Mutations in a nanobody designed against a DsrE family protein

The target is a bacterial protein of the DsrE family, possibly a single domain of it.

Target sequence: MKKVAIFVHAGENELGRAVHGLLYAQEIHEAGGEVKLIFDGQGTLWIPRFEDPSHPMNPLYKKVKDLGVIEACEYCAGAFGAKEDIQKASIASVNEYEGHASIAKLISEDYQIITL

Starting nanobody (VHH): ELQLVESGGGLVQAGGSLTVSCAASGRISGIFVMGWSRQAPGKERELVAGILNSGYTTYADTVKGRFTISRDNAKNTLYLQMNSLKPEDTAMYYCAAALDDPNEPEEVYWGQGTQVTVSG

The predicted pose of the binder on its target:
């Protein structure tokens, strides 16, 4: 079984890159893979945007969210002002290395890393 | 700026079919995703269908199997074919679009809406 961690760093001007995070996560899950979709850096701002039920990507976002694979960097969510929105959305925050997701832990657990 | 104009709404009997359209003009370059939302009286607006520029489509569970979203890129027009219509599908239907433009933060553009009324 493949294990993949997808980091979304895409800023708010990079809708296509952020959406590909959702698409990759869905495809890997459908193929029987284990996937984490981690919104990191400025990418944490995509969670409140996609949580808007009127956003055109909301249906795809909700499907991926319902898989339980979405996480957010705790430090970055705070730094970019998305922390409250991420908590309201019940998205898991990760803080395993200096307030961030731990890349080394993921690698040691045999995750392949994709960055967007 | 990007403009979205819906058309094709009207009165339809329950069990009937209707197609609504959305014409995009202006800043049509870079449209990444389009979708249809609806708002019934006294309810919040909800997304019913979306389509990426790649052709990938998504649907709300309440319309899956009955509604089909499609896009004619040559005409820059989005369609929603609605079949097996029910009174609960009665709503103002809005077209939405978002651009993938590296020079600007993401913004969702909206049309003015077209009324669909299902009687019966």
């Amino acid at each position: 079984m493949k294990k993949v961690a997808i980091f979304v760093h895409a800023g708010e001007n990079e809708l296509g890159r952020a959406v590909h995070g959702l698409l990759y996560a869905q495809e890997i899950h459908e193929a029987g893979g284990e996937v984490k979709l981690i919104f990191d850096g400025q990418g944490t701002l995509w969670i409140p945007r996609f949580e808007d039920p009127s956003h055109p990507m909301n249906p795809l976002y909700k499907k991926v969210k319902d898989l339980g694979v979405i996480e957010a960097c705790e430090y970055c969510a705070g730094a970019f002002g998305a922390k409250e929105d991420i908590q309201k959305a019940s998205i898991a925050s990760v803080n395993e290395y200096e307030g961030h997701a731990s890349i080394a832990k993921l690698i040691s657990e045999d995750y392949q890393i994709i960055t967007l | 700026e990007l403009q979205l104009v819906e058309s094709g709404g009207g009165l339809v009997q329950a069990g009937g079919s209707l197609t609504v359209s959305c014409a995009a003009s202006g800043r049509i370059s870079g449209i990444f995703v389009m979708g249809w939302s609806r708002q019934a009286p006294g309810k919040e607006r909800e997304l019913v269908a979306g389509i990426l520029n790649s052709g990938y489509t998504t649907y709300a569970d309440t319309v899956k199997g009955r509604f089909t979203i499609s896009r004619d890129n040559a005409k820059n027009t989005l369609y929603l074919q609605m079949n097996s219509l029910k009174p609960e599908d009665t709503a103002m239907y809005y077209c939405a679009a978002a651009l993938d433009d590296p020079n600007e933060p993401e913004e969702v553009y909206w049309g003015q809406g077209t009324q669909v009324t299902v009687s019966g």

The site on the target combines helical residues, including L15, G16, V19, L23, Q26, W46, R49, M57, P59 and L60, with two loop segments, E12 to E14 and P53 to P56. Much of it is nonpolar, and the nanobody meets it with all three CDRs and part of its framework. Residues are numbered sequentially along each chain, with no antibody numbering scheme.

All structures and outcomes here are model predictions, plausible but not checked by measurement. Each round makes one mutation in the running best, initially the starting nanobody, and is compared with it.

Round 1. V to F at position 33, in CDR1, comes out far behind in the prediction. Valine rests against target P56 and M57, whereas the phenylalanine variant cannot be placed reliably on the target. A space that suits a small branched side chain probably has no room for a ring.

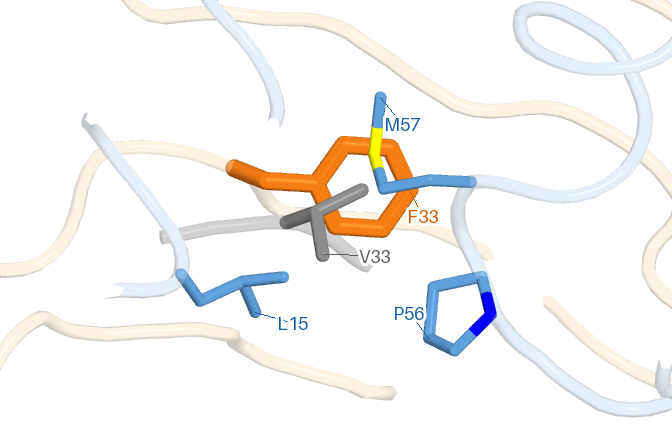
V to F at position 33, with the old side chain in gray, the new one in orange and target L15, P56 and M57 in blue. The close-ups each come from a single predicted structure, whose polar contacts are dashed; the description keeps to bonds found in a majority of the models.

Round 2. Y to L at position 56, in CDR2, is computed to be about neutral and is not kept. Tyrosine lies against target L23 and L60 and hydrogen-bonds to Q26, while leucine only grazes L23. Binder T58 also loses target L60, and binder E106 its packing against target H55. The contacts do not explain why these losses cost so little.

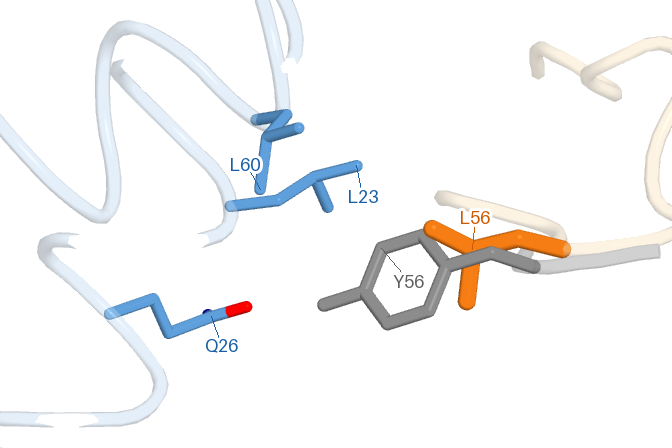
Y to L at position 56, with target L23, Q26 and L60.

Round 3. E to D at position 106, in CDR3, comes out roughly level in the prediction, so glutamate stays. The shorter acid trades packing against target L15 for packing against R49, but retains the salt bridge to R49 and the hydrogen bonds to E12, R49 and H55. Preserving this polar network may be why little changes.

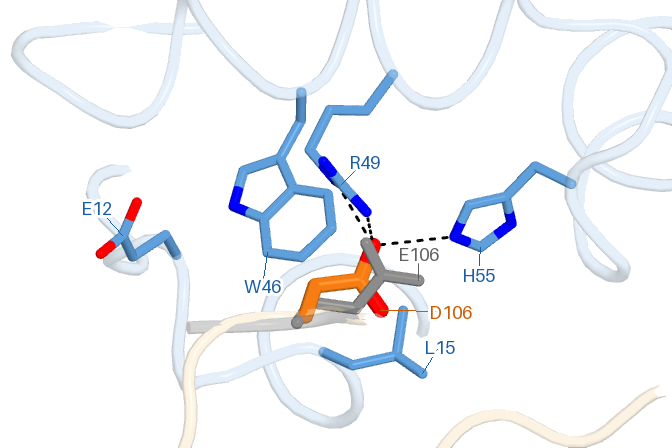
E to D at position 106, with target E12, L15, W46, R49 and H55.

Round 4. With V to I at position 108, in CDR3, the modelled interface improves, and this variant becomes the running best. Both side chains sit against target H55 and P56, and the extra carbon of isoleucine plausibly fills that space better. Elsewhere, binder L52 gains a contact with target V19.

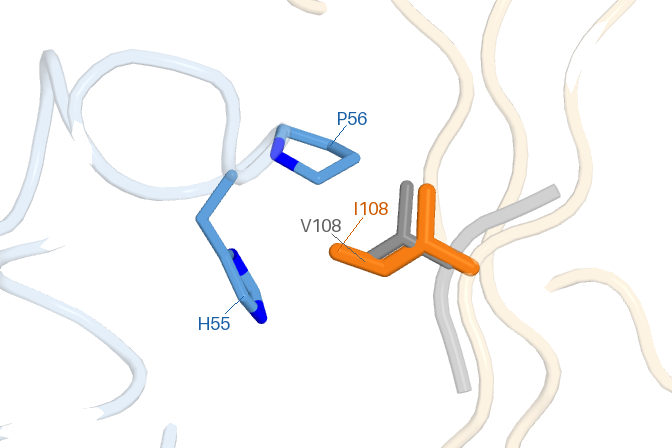
V to I at position 108, beside target H55 and P56.

Round 5. L to F at position 52, in CDR2, underperforms badly in silico. Leucine nestles among target V19, L23 and M57, but with phenylalanine no dependable arrangement of the complex emerges. Both residues are hydrophobic, which points to size or shape as the problem.

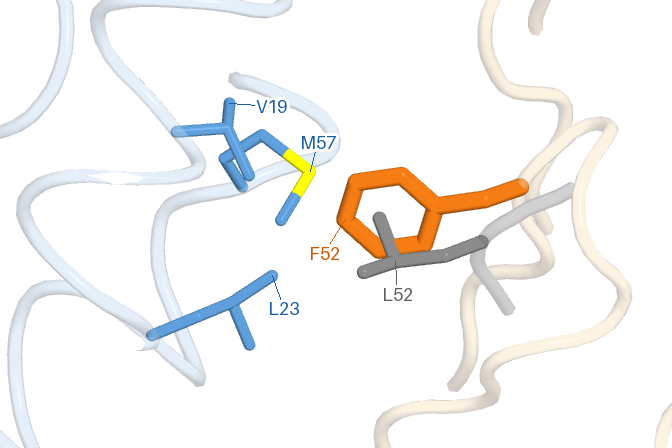
L to F at position 52, with target V19, L23 and M57.

Round 6. For D to F at position 100, in CDR3, the predicted effect is strongly negative. Aspartate touches target L15 and hydrogen-bonds to the backbone of L15 and G16, the kind of interaction a carboxylate often makes near the start of a helix. Phenylalanine cannot form those bonds, which may be why the variant's position on the target is uncertain.

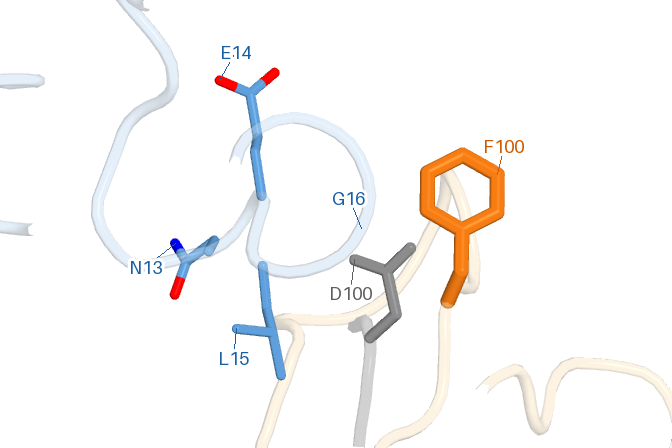
D to F at position 100, with target N13, E14, L15 and G16.

Round 7. D to P at position 101, in CDR3, is computed to be highly unfavorable. The aspartate only brushes target N13, so direct contact hardly explains why the variant lacks a well-defined binding mode. Proline restricts the backbone and may distort the loop that positions binder D100.

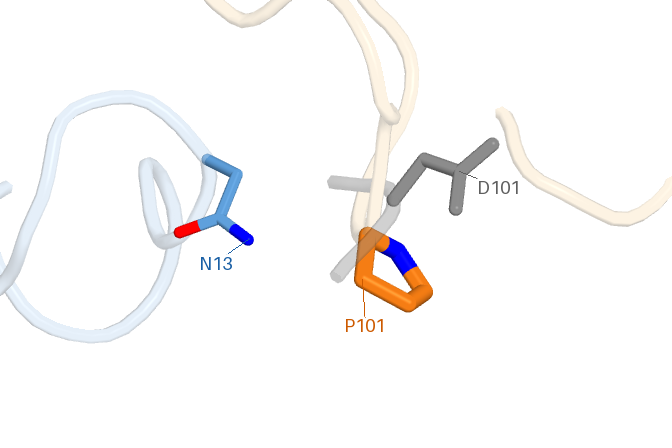
D to P at position 101, near target N13.

Round 8. D to G at position 100 falls far behind in the prediction. No reliable complex is obtained, and glycine has no side chain to bond with the backbone of target L15 and G16. Since both a large and a tiny replacement fare poorly, loss of the carboxylate is a likely shared cause, though glycine may also loosen the loop.

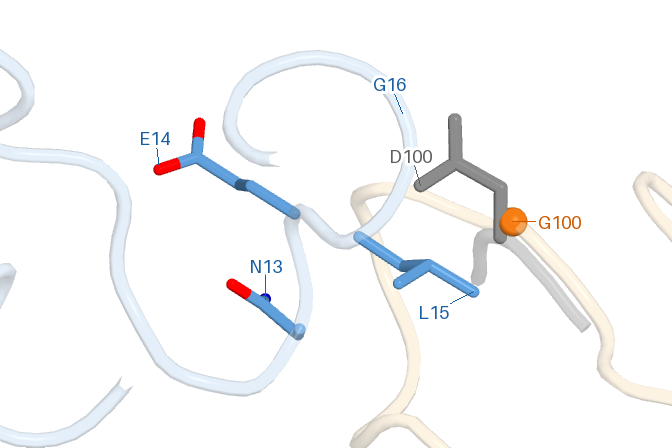
D to G at position 100, with target N13, E14, L15 and G16.

Round 9. With E to R at position 106, the modelled interface deteriorates sharply. Glutamate engages target E12, L15, W46, R49 and H55, while arginine holds no consistent contact. Binder L52 also loses target V19 and L23. A longer, positive side chain is probably a poor match for the space beside target R49, itself positive.

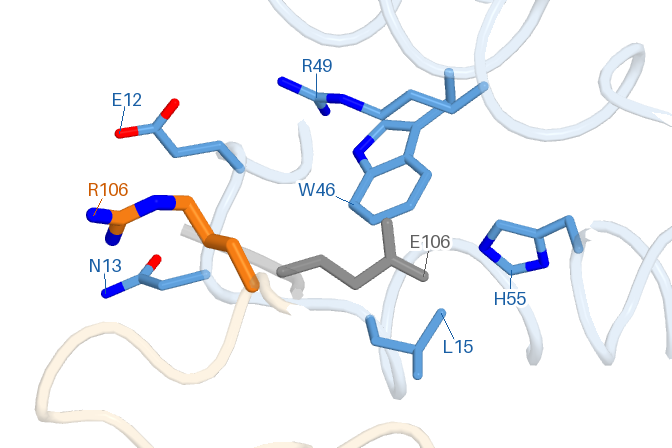
E to R at position 106, with target E12, N13, L15, W46, R49 and H55.

Round 10. E to F at position 106 has a large negative predicted effect. The model cannot settle on a placement for this variant. A ring could in principle suit target L15 and W46, but it cannot replace the salt bridge to R49 or the hydrogen bond to H55, and it may be too bulky.

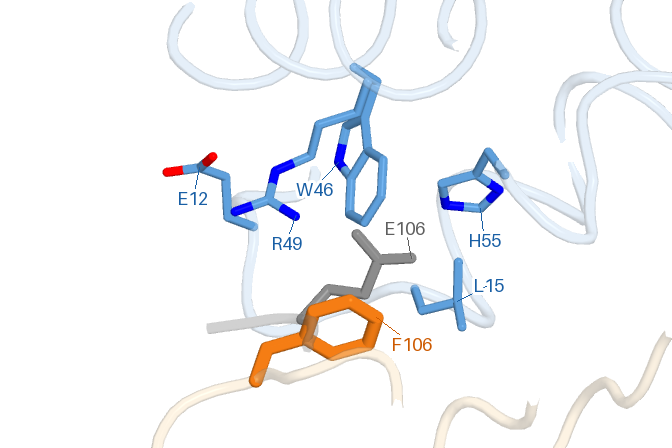
E to F at position 106, overlaid on the earlier design's pose, with target E12, L15, W46, R49 and H55.

Round 11. A to L at position 98, in CDR3, underperforms in silico. Alanine scarcely reaches target L15, whereas leucine presses against both L15 and P56. However, binder L52 loses target V19, so the added bulk may shift the nanobody enough to outweigh the local gain.

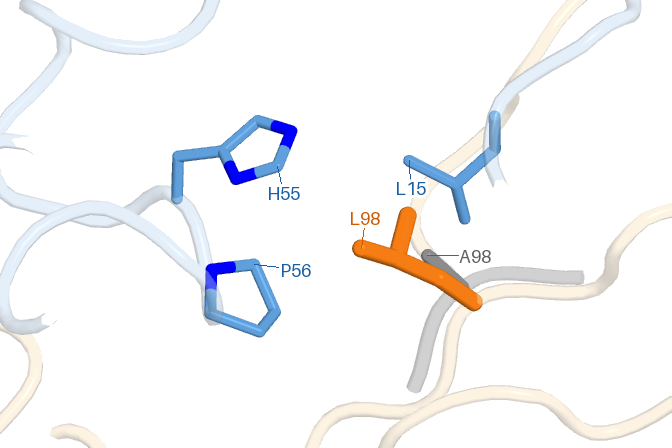
A to L at position 98, with target L15, H55 and P56.

Round 12. E to W at position 106 is computed to be very unfavorable. The glutamate network around target E12, R49 and H55 gives way to a complex too uncertain to interpret. As with phenylalanine, extra bulk and the missing negative charge are both plausible causes.

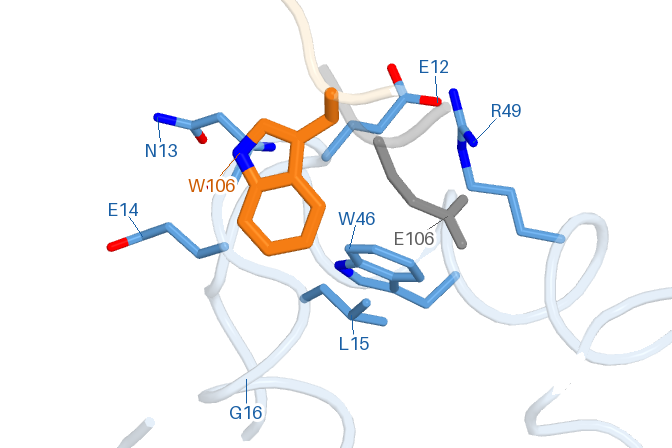
E to W at position 106, overlaid on the earlier design's pose, with target residues including E12, L15, W46 and R49.

Round 13. E to D at position 106, now in a nanobody carrying I108, comes out behind in the prediction. Aspartate still hydrogen-bonds to target E12 and H55 and lies against W46 and R49, but this time forms neither the salt bridge nor the backbone hydrogen bond to R49. Binder P105 gains target E12, while binder L52 loses target V19 and L23. The contrast with round 3 suggests that the shorter acid's reach depends on the rest of the design.

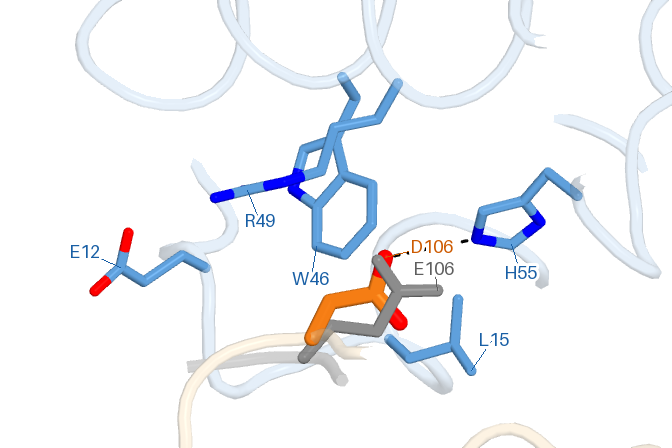
E to D at position 106, among target E12, L15, W46, R49 and H55.

Round 14. T to R at position 58, in CDR2, heavily underperforms in silico. Threonine sits against target P59 and L60, and the arginine variant finds no trustworthy fit. A positive charge may be unwelcome on this nonpolar patch, especially with target K63 nearby.

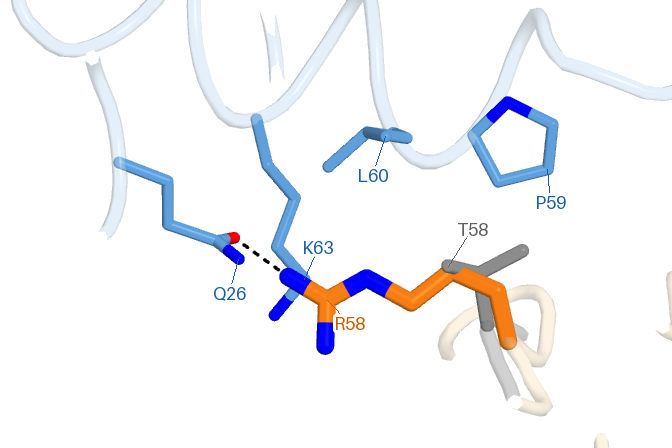
T to R at position 58, with target Q26, P59, L60 and K63.

Round 15. The predicted effect of I to F at position 108 is severely negative. Isoleucine fits against target H55 and P56, while phenylalanine leaves the nanobody's placement in doubt. Together with round 4, this suggests room for slightly more than valine, but not for a benzene ring.

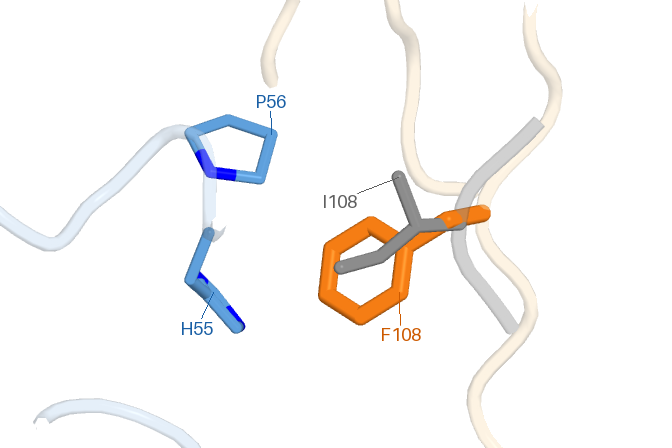
I to F at position 108, beside target H55 and P56.

Round 16. E to N at position 106 ends far behind in the prediction, with no convincing bound arrangement. Asparagine is close to aspartate in size and can form hydrogen bonds, but cannot make a salt bridge with target R49. Its poorer showing than aspartate suggests that negative charge itself matters here.

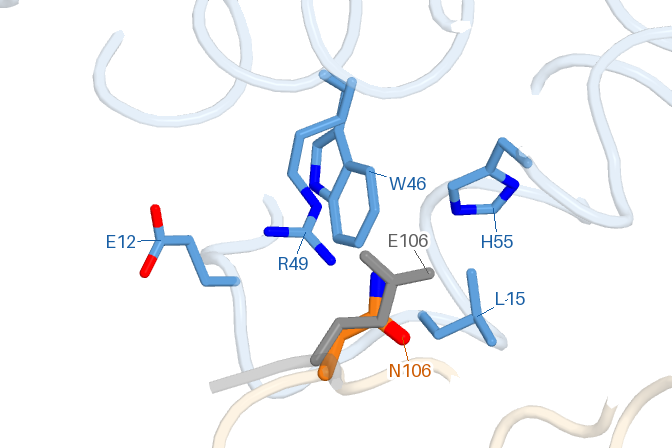
E to N at position 106, with target E12, L15, W46, R49 and H55.

Round 17. With T to Y at position 58, the modelled interface improves greatly, and Y58 joins I108 in the running best. Tyrosine keeps the contacts with target P59 and L60, extends over P56 and M57, and hydrogen-bonds to the backbone of P56. Binder P105 gains target E12, while binder L47 and L52 lose target S54 and V19 respectively. The gain probably comes from a ring that covers the nonpolar patch and a hydroxyl that anchors it.

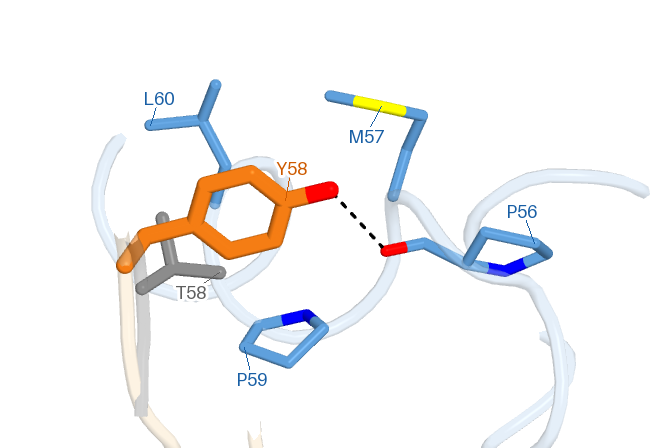
T to Y at position 58, with target P56, M57, P59 and L60.

Round 18. F to Y at position 32, in CDR1, performs about the same in silico and is not carried forward. Either ring lies against target L15, G16 and V19, and the hydroxyl adds no hydrogen bond to the target. Binder L52 loses target L23 without evident cost.

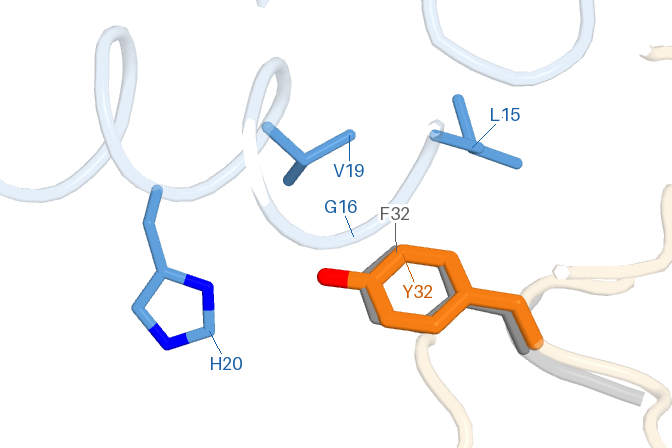
F to Y at position 32, with target L15, G16, V19 and H20.

The overall best design carries V to I at position 108 and T to Y at position 58. It comes out far ahead of the starting nanobody in the prediction, and its interface is modelled with confidence.

Final nanobody: ELQLVESGGGLVQAGGSLTVSCAASGRISGIFVMGWSRQAPGKERELVAGILNSGYTYYADTVKGRFTISRDNAKNTLYLQMNSLKPEDTAMYYCAAALDDPNEPEEIYWGQGTQVTVSG

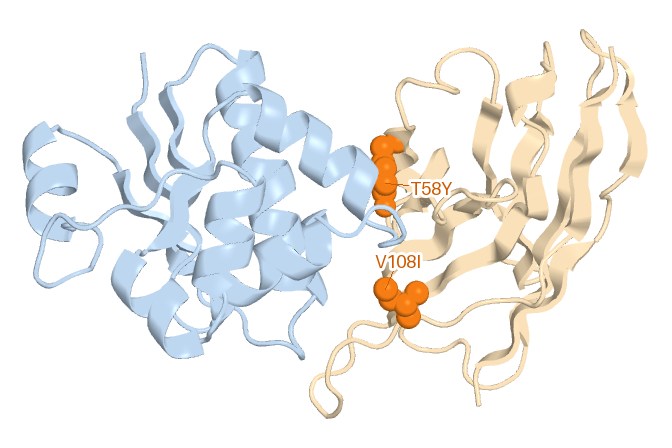
The whole final complex, with the target in pale blue, the nanobody in pale orange and its changed side chains, Y58 and I108, as orange spheres.

Against this target, the predictions favor close nonpolar packing over the stretch from H55 to L60. On the binder, that means tyrosine at 58, where it can also bond to the target backbone, and aliphatic side chains at V33, L52 and I108. Position 32 accepts phenylalanine or tyrosine, and position 56 tolerates leucine in place of tyrosine. Framework L47 adds a backbone hydrogen bond to target P53, though its importance is untested.

The predictions also favor two acids in CDR3: D100 against the backbone of target L15 and G16, and E106 beside target E12, W46 and H55. Glutamate is the safer acid at 106, although its salt bridge to target R49 is absent from the final model, so that bond alone may not explain the preference. The changes to avoid are removing either negative charge, phenylalanine at 33, 52 or 108, leucine at 98, proline at 101 and arginine at 58.